The target was a bacterial protein containing a cold-shock domain (CSD), a small β-barrel fold known for binding single-stranded nucleic acids. The site covered a face of its β-sheet and the adjoining loops, and the binder was a 123-residue nanobody.

Target sequence: MQGKVKMFNQEKGYGFITLEDGRDVFFHYSQLMMEGFKTIDADAKVEFELVETERGLQAHNIVKL

Starting nanobody: DVQLVESGGGLVQPGGSLRLSCAASGRISSDDVMGWFRQAPGKEREFIGAIALEEGITYYALSEYGRFTISRDNSKNTLYLQMNSLRPEDTAVYYCAAGDVAEFYDLDAELYWGQGTLVTVSS

A model of the two together, with the target as the first chain:
Amino acid sequence: MQGKVKMFNQEKGYGFITLEDGRDVFFHYSQLMMEGFKTIDADAKVEFELVETERGLQAHNIVKL
Amino acid sequence: DVQLVESGGGLVQPGGSLRLSCAASGRISSDDVMGWFRQAPGKEREFIGAIALEEGITYYALSEYGRFTISRDNSKNTLYLQMNSLRPEDTAVYYCAAGDVAEFYDLDAELYWGQGTLVTVSS
Repeated sequence: MQGKVKMFNQEKGYGFITLEDGRDVFFHYSQLMMEGFKTIDADAKVEFELVETERGLQAHNIVKL
Repeated sequence: DVQLVESGGGLVQPGGSLRLSCAASGRISSDDVMGWFRQAPGKEREFIGAIALEEGITYYALSEYGRFTISRDNSKNTLYLQMNSLRPEDTAVYYCAAGDVAEFYDLDAELYWGQGTLVTVSS
């Protein structure tokens, strides 16, 4: 699944990714797949696994493209 | 230290509309997420959608097709669920829930829950 980062709150460690259909999906910073400090800029293009949980859709295993 | 009270449920005909309210009292932080869930008889509780309060960003279950809209009253810690084009399958008890972002992310964390409001869609 591909999308674009809508925002990332670095202080609180969460963000949203906008899907191609315009829907927003929550992610936790721990799902950012990078070494070192986990952060990502708004508008970054990403690939991820869309996971439906009991508390909504989440983006997992997020890789910057 | 957070109390949630849902209201607005009732009997409505198929194709009708209904707006649910969730009044929050106590210590709601801008870091919090508020959301709507529902549970039909004999089924597991199902997520509908939520709003991240600081950002004002709403997000919905994958199965949601745009008949339901979440909004809030900026001046009153009140969350709304506007339900349109109701179908008999929407019959359920609707629950409001709240927690911080970490609690919403962590499936094992307890959320604050309201007592629920019953919506019955039948002719």

Numbering is sequential along each chain and follows no antibody scheme. The target's strands presented Tyr14, Phe16, Phe26 and His28, while its loops supplied Lys12 and Arg55. At the outset, the nanobody's CDR2 lay over Met7, Tyr14 and Phe16, and CDR3 reached from the aromatic face to Arg55. All structures and effects described here were computed, and none was confirmed by experiment. Each variant was built on the best design so far, called the baseline.

I57W/V101W counted as a loss for predicted binding. Binder residue 57 traded contact with the target's Asp24 for Tyr14, while residue 101 added Phe16 to its partners Tyr14 and Phe26. However, the binder's Ala52 left Phe16 and its Glu55 left Met7, suggesting that the two bulky indoles displaced existing packing.

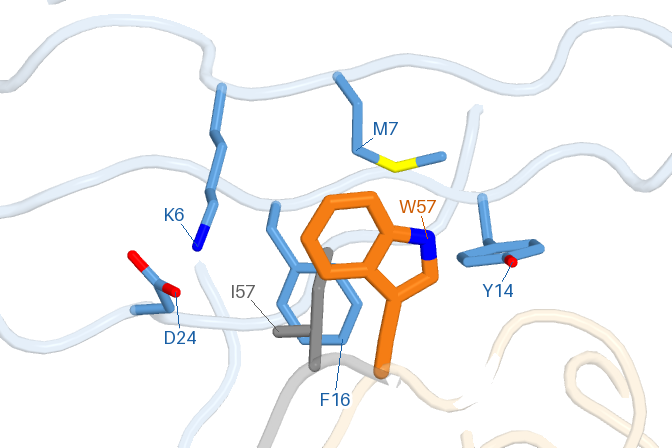
I57W beside target Lys6, Met7, Tyr14, Phe16 and Asp24, with the old side chain gray, the new one orange and target residues blue. These views use one predicted model apiece and draw its polar contacts as dashes; the text counts only contacts that most of the models share.

Consider Y59F/D106S, which left modelled binding about the same and the baseline in place. Either ring at binder position 59 rested on the target's Phe16. Residue 106 hydrogen-bonded to the target's Arg55 through its backbone, a bond that serine also made.

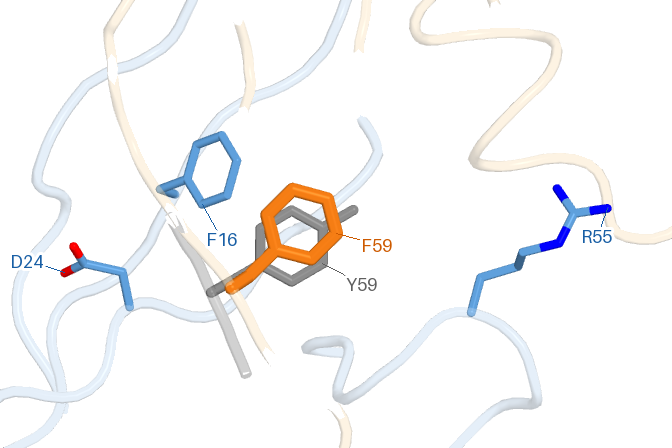
Y59F near target Phe16, Asp24 and Arg55.

The D31Q/E55G/Y59L/Y105S variant, set against the baseline, was a weaker predicted binder. Gln31 lacked the charge for a salt bridge with the target's Lys12, and Gly55 gave up Met7 and Tyr14. Ser105 still met the target's Phe26 but lost packing on His28 and Gln58 and hydrogen bonds to Ser30 and Gln31. New contacts, including one from Leu59 to the target's Asp24, apparently did not compensate.

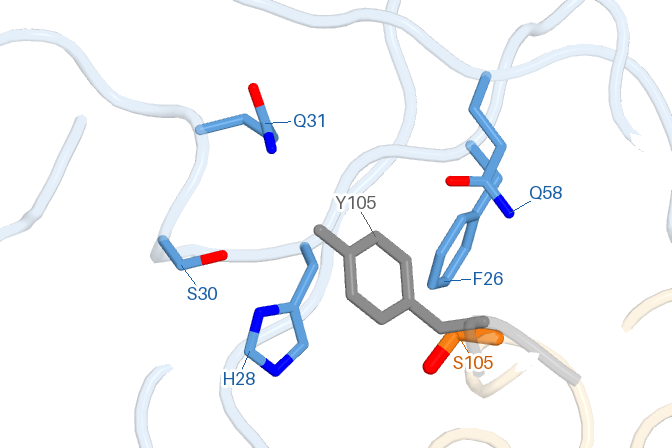
Y105S among target Phe26, His28, Ser30, Gln31 and Gln58.

When T58R/D106E was applied, binding was expected to weaken. Binder residue 58 still only grazed the target's Asp24, and residue 106 kept its backbone bond to Arg55. The losses lay next door, where Tyr105 left the target's His28 and Gln58 and Leu107 left Thr53, perhaps because CDR3 shifted.

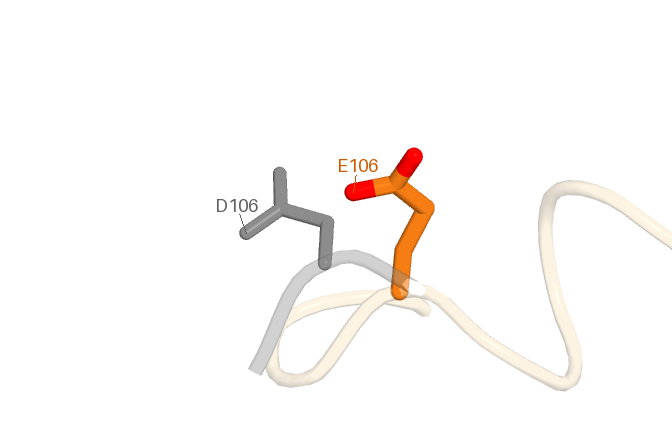
D106E, with no target residue near enough to be drawn.

E54K/V101I/E103L/F104W was a winner in the predictions and became the baseline. Where Phe104 had made only glancing contact, Trp104 packed against the target's Phe26 and Arg55 and formed hydrogen bonds with the latter. An indole offers both a broad face and a hydrogen-bond donor, making it a plausible contributor, although the four mutations were not separated. Ile101 kept valine's partners, Lys54 gave up a salt bridge to the target's Lys12, and Leu103 lost a backbone bond to Arg55.

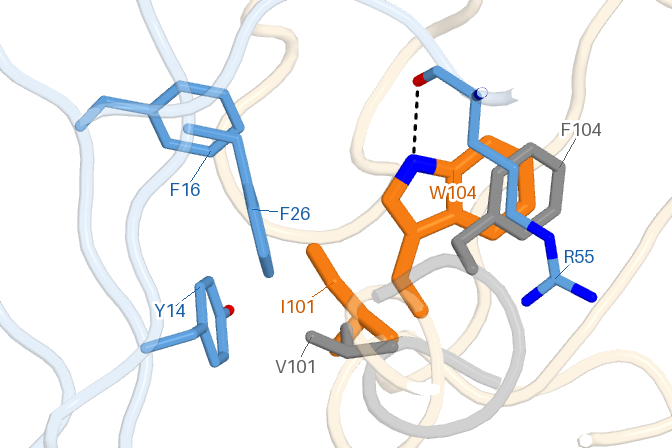
V101I and F104W with target Tyr14, Phe16, Phe26 and Arg55.

Take V33A/L111A, which tended to worsen computed binding. Binder residue 33 had no steady contact in either form, whereas shortening Leu111 removed its packing on the target's Arg55. The binder's Trp104 also lost Phe26 and its hydrogen bonds to Arg55, so the smaller side chains may have left CDR3 less well supported.

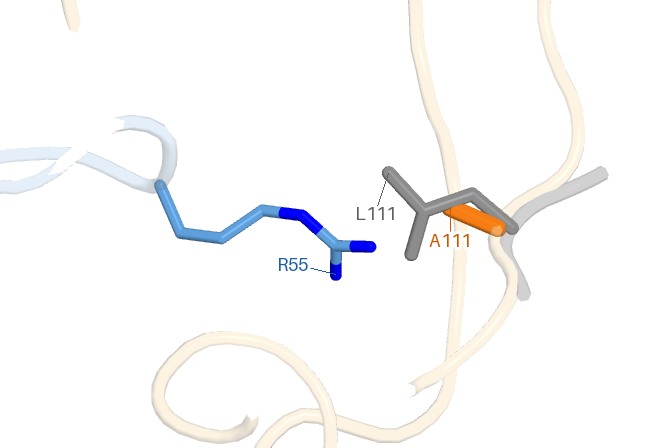
L111A beside target Arg55.

Compared with the baseline, G99L/L111A was a stronger predicted binder, and both mutations were carried forward. Leu99 and Ala111 each only brushed the target's Arg55. The binder's Tyr59 gained packing on Phe26 and a hydrogen bond to the Arg55 backbone, while Trp104 lost its bond to that backbone and Asp31 its salt bridge to the target's Lys12. Since L111A had fared worse alongside V33A, its effect seemed to depend on context, with Leu99 possibly replacing the lost bulk.

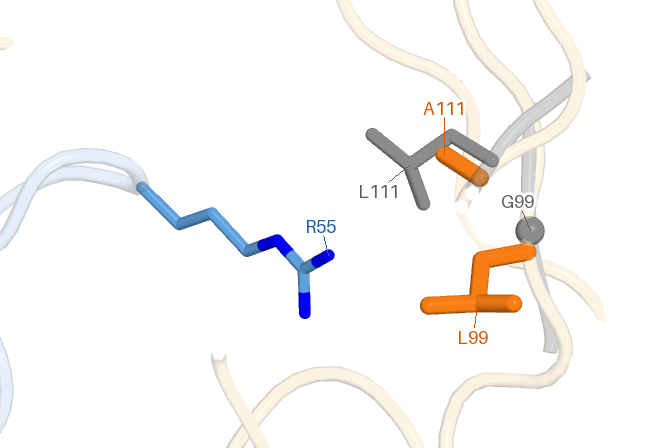
G99L and L111A around target Arg55.

With K54E/E55D/I101V/D108G in place, modelled binding weakened greatly. Glu54 regained the salt bridge to the target's Lys12 and bonded to Asn9. The shorter Asp55 kept its hydrogen bond to the target's Tyr14 but no longer packed on it, Val101 added contact with Lys12, and residue 108 remained out of steady contact. Looser packing around Tyr14 may have mattered, but the contacts did not explain so large a decline.

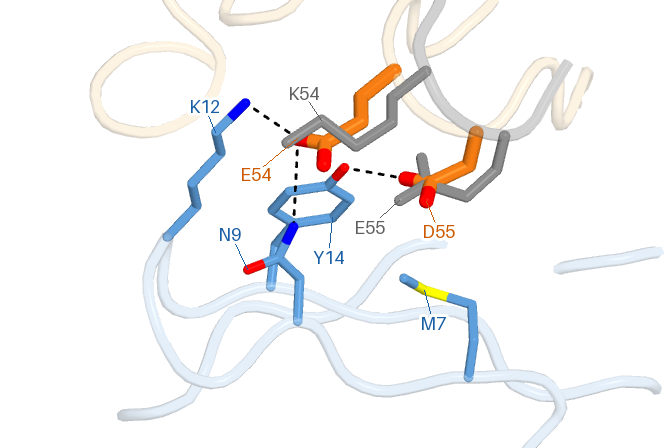
K54E and E55D with target Met7, Asn9, Lys12 and Tyr14.

A52P/K54E/I101V/A111L came out on the losing side for predicted affinity. Pro52 added the target's Tyr14, Glu54 again paired with Lys12, and Leu111 returned to Arg55. Against these gains, Val101 exchanged the target's Phe26 for Lys12. This variant and the previous one shared K54E/I101V, which cast suspicion on that pair without distinguishing its members.

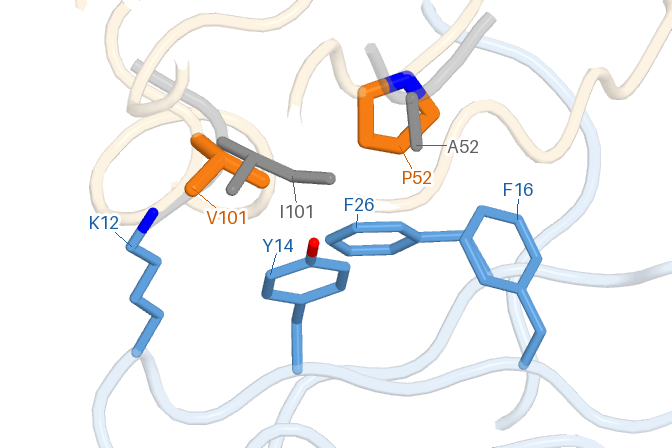
A52P and I101V with target Lys12, Tyr14, Phe16 and Phe26.

Consider next Y59F/Y105W, which improved computed binding and became the baseline. Trp105 kept tyrosine's packing on the target's His28 and added a hydrogen bond to it. Phe59 stayed on the target's Phe16 but lost Phe26 and the bond to the Arg55 backbone, while the binder's Ile101 gained Phe16. Y59F had earlier been part of a neutral variant, so the tryptophan was the likelier cause, though the background had changed.

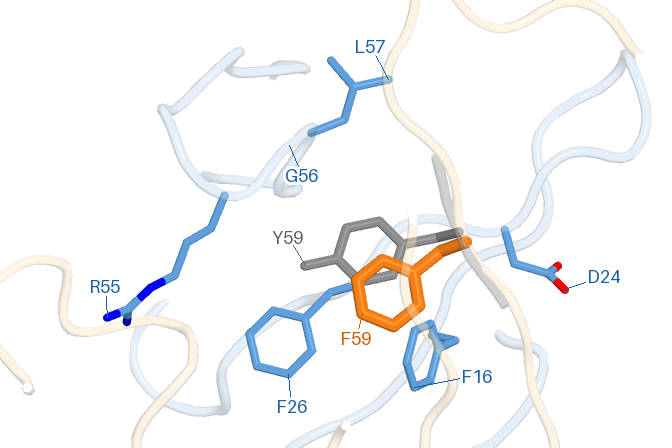
Y59F near target Phe16, Asp24, Phe26 and Arg55.

The L99G/I101V variant was predicted to bind far more weakly than the baseline. Ile101 had spanned the target's Tyr14, Phe16 and Phe26, whereas valine, one carbon smaller, reached only Tyr14. Gly99 lost leucine's light touch on the target's Arg55, and the binder's Trp104 and Asp106 lost their backbone bonds to it. Together, the two reversions appeared to loosen CDR3 on both the sheet and the loop.

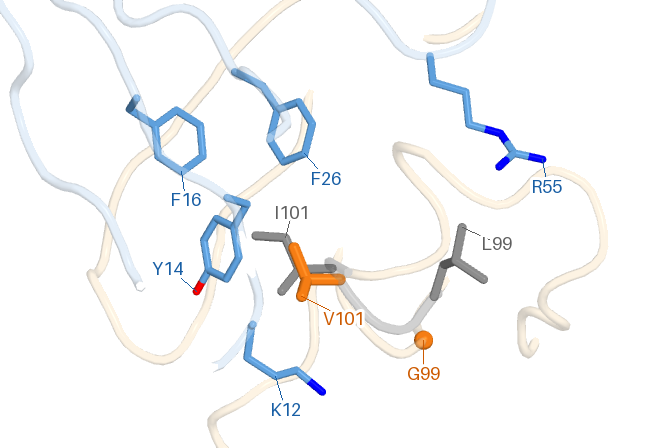
L99G and I101V with target Tyr14, Phe16, Phe26 and Arg55.

When A52V/E55L/L99D/L103Y was introduced, expected affinity fell sharply. Val52 stayed on the target's Phe16, but Ile101 left it, and Leu55 lost both packing and hydrogen bonding with Tyr14. Tyr103 lacked the backbone bond to the target's Arg55 that Leu103 had by then recovered. Asp99 formed a salt bridge with Arg55, which evidently could not rescue the set, perhaps because stripping water from charged groups is costly.

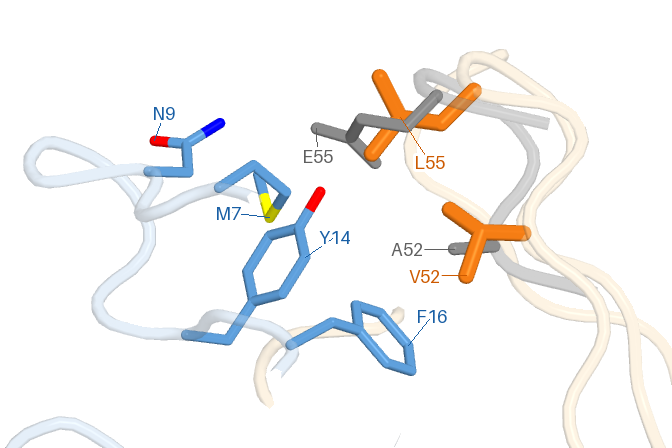
A52V and E55L with target Met7, Asn9, Tyr14 and Phe16.

T58N/I101L/A102G/L103F was a setback for modelled binding, for reasons the contacts left unclear. Leu101 met the same three target rings as isoleucine, Phe103 kept the backbone bond to the target's Arg55, and binder residues 58 and 102 remained peripheral. Leucine's different branching or glycine's flexibility might have been responsible.

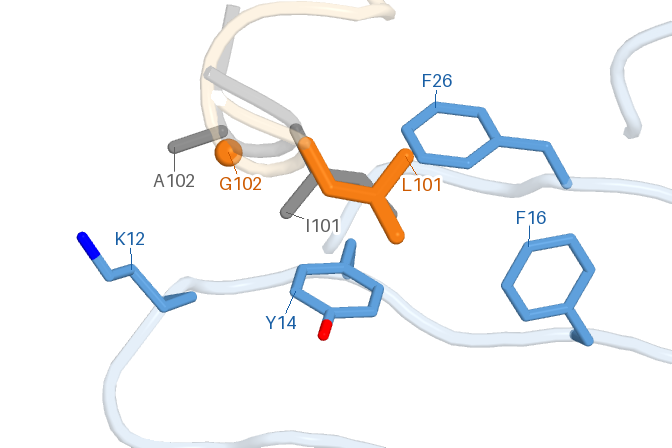
I101L and A102G with target Lys12, Tyr14, Phe16 and Phe26.

Take D31Y/E55V/I57Y/W105L, which made predicted binding much worse. The replaced side chains had engaged the target's Lys12, Tyr14, Phe16 and His28, among others, so the mutations reached across much of the site. The nanobody could not be placed reliably, leaving no new contacts to interpret.

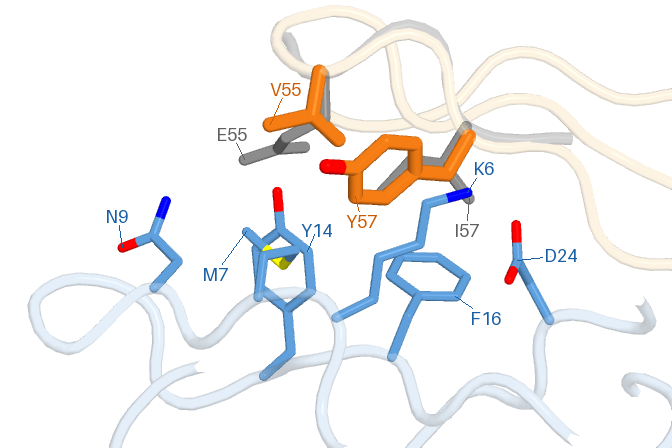
E55V and I57Y with target Lys6, Met7, Tyr14, Phe16 and Asp24.

Set against the baseline, F59M/W104D was a far weaker binder in the model, and its position on the target was also uncertain. Phe59 had rested on the target's Phe16, and Trp104 had linked Phe26 with Arg55. A flexible methionine and a small carboxylate probably could not replace those two aromatic surfaces, even with a positive charge nearby.

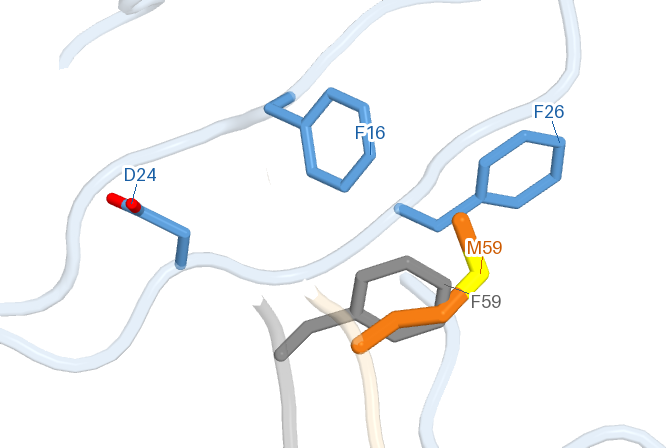
F59M near target Phe16, Asp24 and Phe26.

Once E55W/I57E/A102W/L103W was applied, the computed association weakened greatly. Trp55 kept the target's Met7 but lost Tyr14. Glu57 brought a charge against the target's Phe16 and lost contact with Asp24, which may have repelled it. Trp102 gained packing on the target's Lys12 and Trp103 retained the backbone bond to Arg55, but the binder's Ile101 slipped off Phe16.

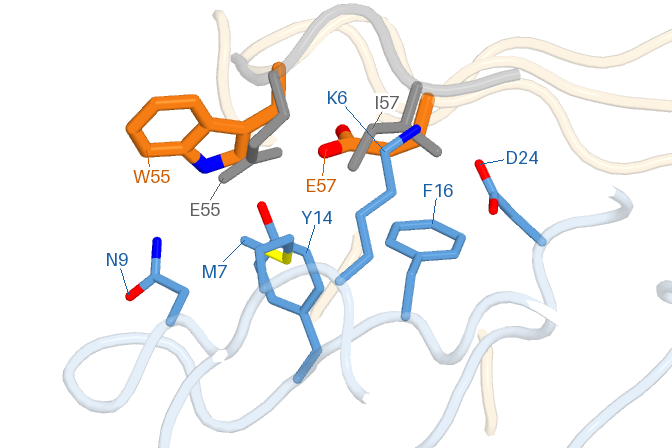
E55W and I57E with target Lys6, Met7, Tyr14, Phe16 and Asp24.

D31T/F59L/I101E/W105L amounted to a heavy loss of predicted affinity. Glu101 formed a salt bridge with the target's Lys12 and a hydrogen bond to Tyr14, but it left Phe16 and put a carboxylate on an aromatic patch, probably an unfavorable setting. The binder's Thr31 lost contact with Lys12, and its Asp100 lost a salt bridge to that lysine. Both leucines found additional partners, although Leu105 could not hydrogen-bond to the target's His28 as tryptophan had.

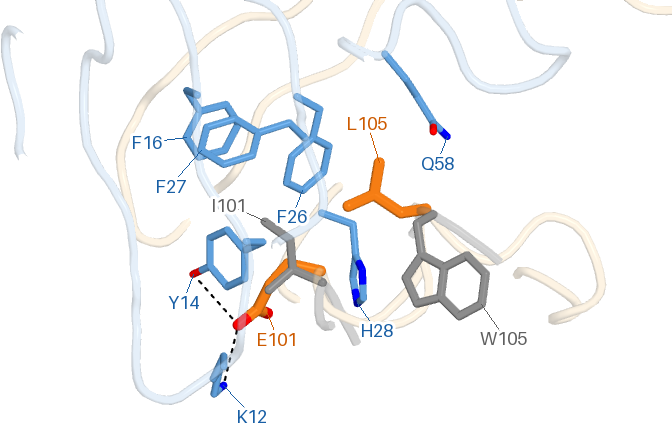
I101E and W105L with target Lys12, Tyr14, Phe16, Phe26 and His28.

The best design overall was the baseline established by Y59F/Y105W. It carried E54K/Y59F/G99L/V101I/E103L/F104W/Y105W/L111A, had a confidently modelled interface, and was predicted to bind far better than the starting nanobody.

Final sequence: DVQLVESGGGLVQPGGSLRLSCAASGRISSDDVMGWFRQAPGKEREFIGAIALKEGITFYALSEYGRFTISRDNSKNTLYLQMNSLRPEDTAVYYCAALDIALWWDLDAEAYWGQGTLVTVSS

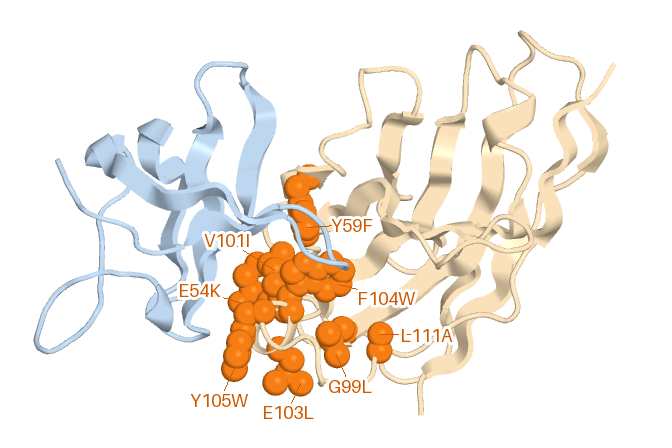
The final complex, with the target pale blue, the binder pale orange and side chains that differ from the start as orange spheres.

The predictions favored a binder that covered the target's aromatic face with well-fitted nonpolar side chains. Isoleucine at binder position 101 spanned Tyr14, Phe16 and Phe26, and every variant that replaced it fared worse, though always with other mutations present. Tryptophan suited position 104, between the target's Phe26 and Arg55, and position 105, against His28. In CDR2, Ala52, Ile57 and an aromatic residue at 59 gathered around the target's Phe16, while Glu55 both packed on Tyr14 and hydrogen-bonded to it. The target's Arg55 was held by the backbone of binder residues 103, 104, 106 and 109 and by packing from Phe47 and Leu107, with leucine at 99 and alanine at 111 the favored pair nearby.

The predictions disfavored variants that put acidic residues at binder positions 57, 99, 101 or 104, replaced Glu55, or removed the rings at 59 and 105. Additional salt bridges to the target's Lys12 or Arg55 repeatedly appeared in designs expected to bind more weakly, so charge pairing seemed a poor trade for aromatic packing and the existing hydrogen bonds.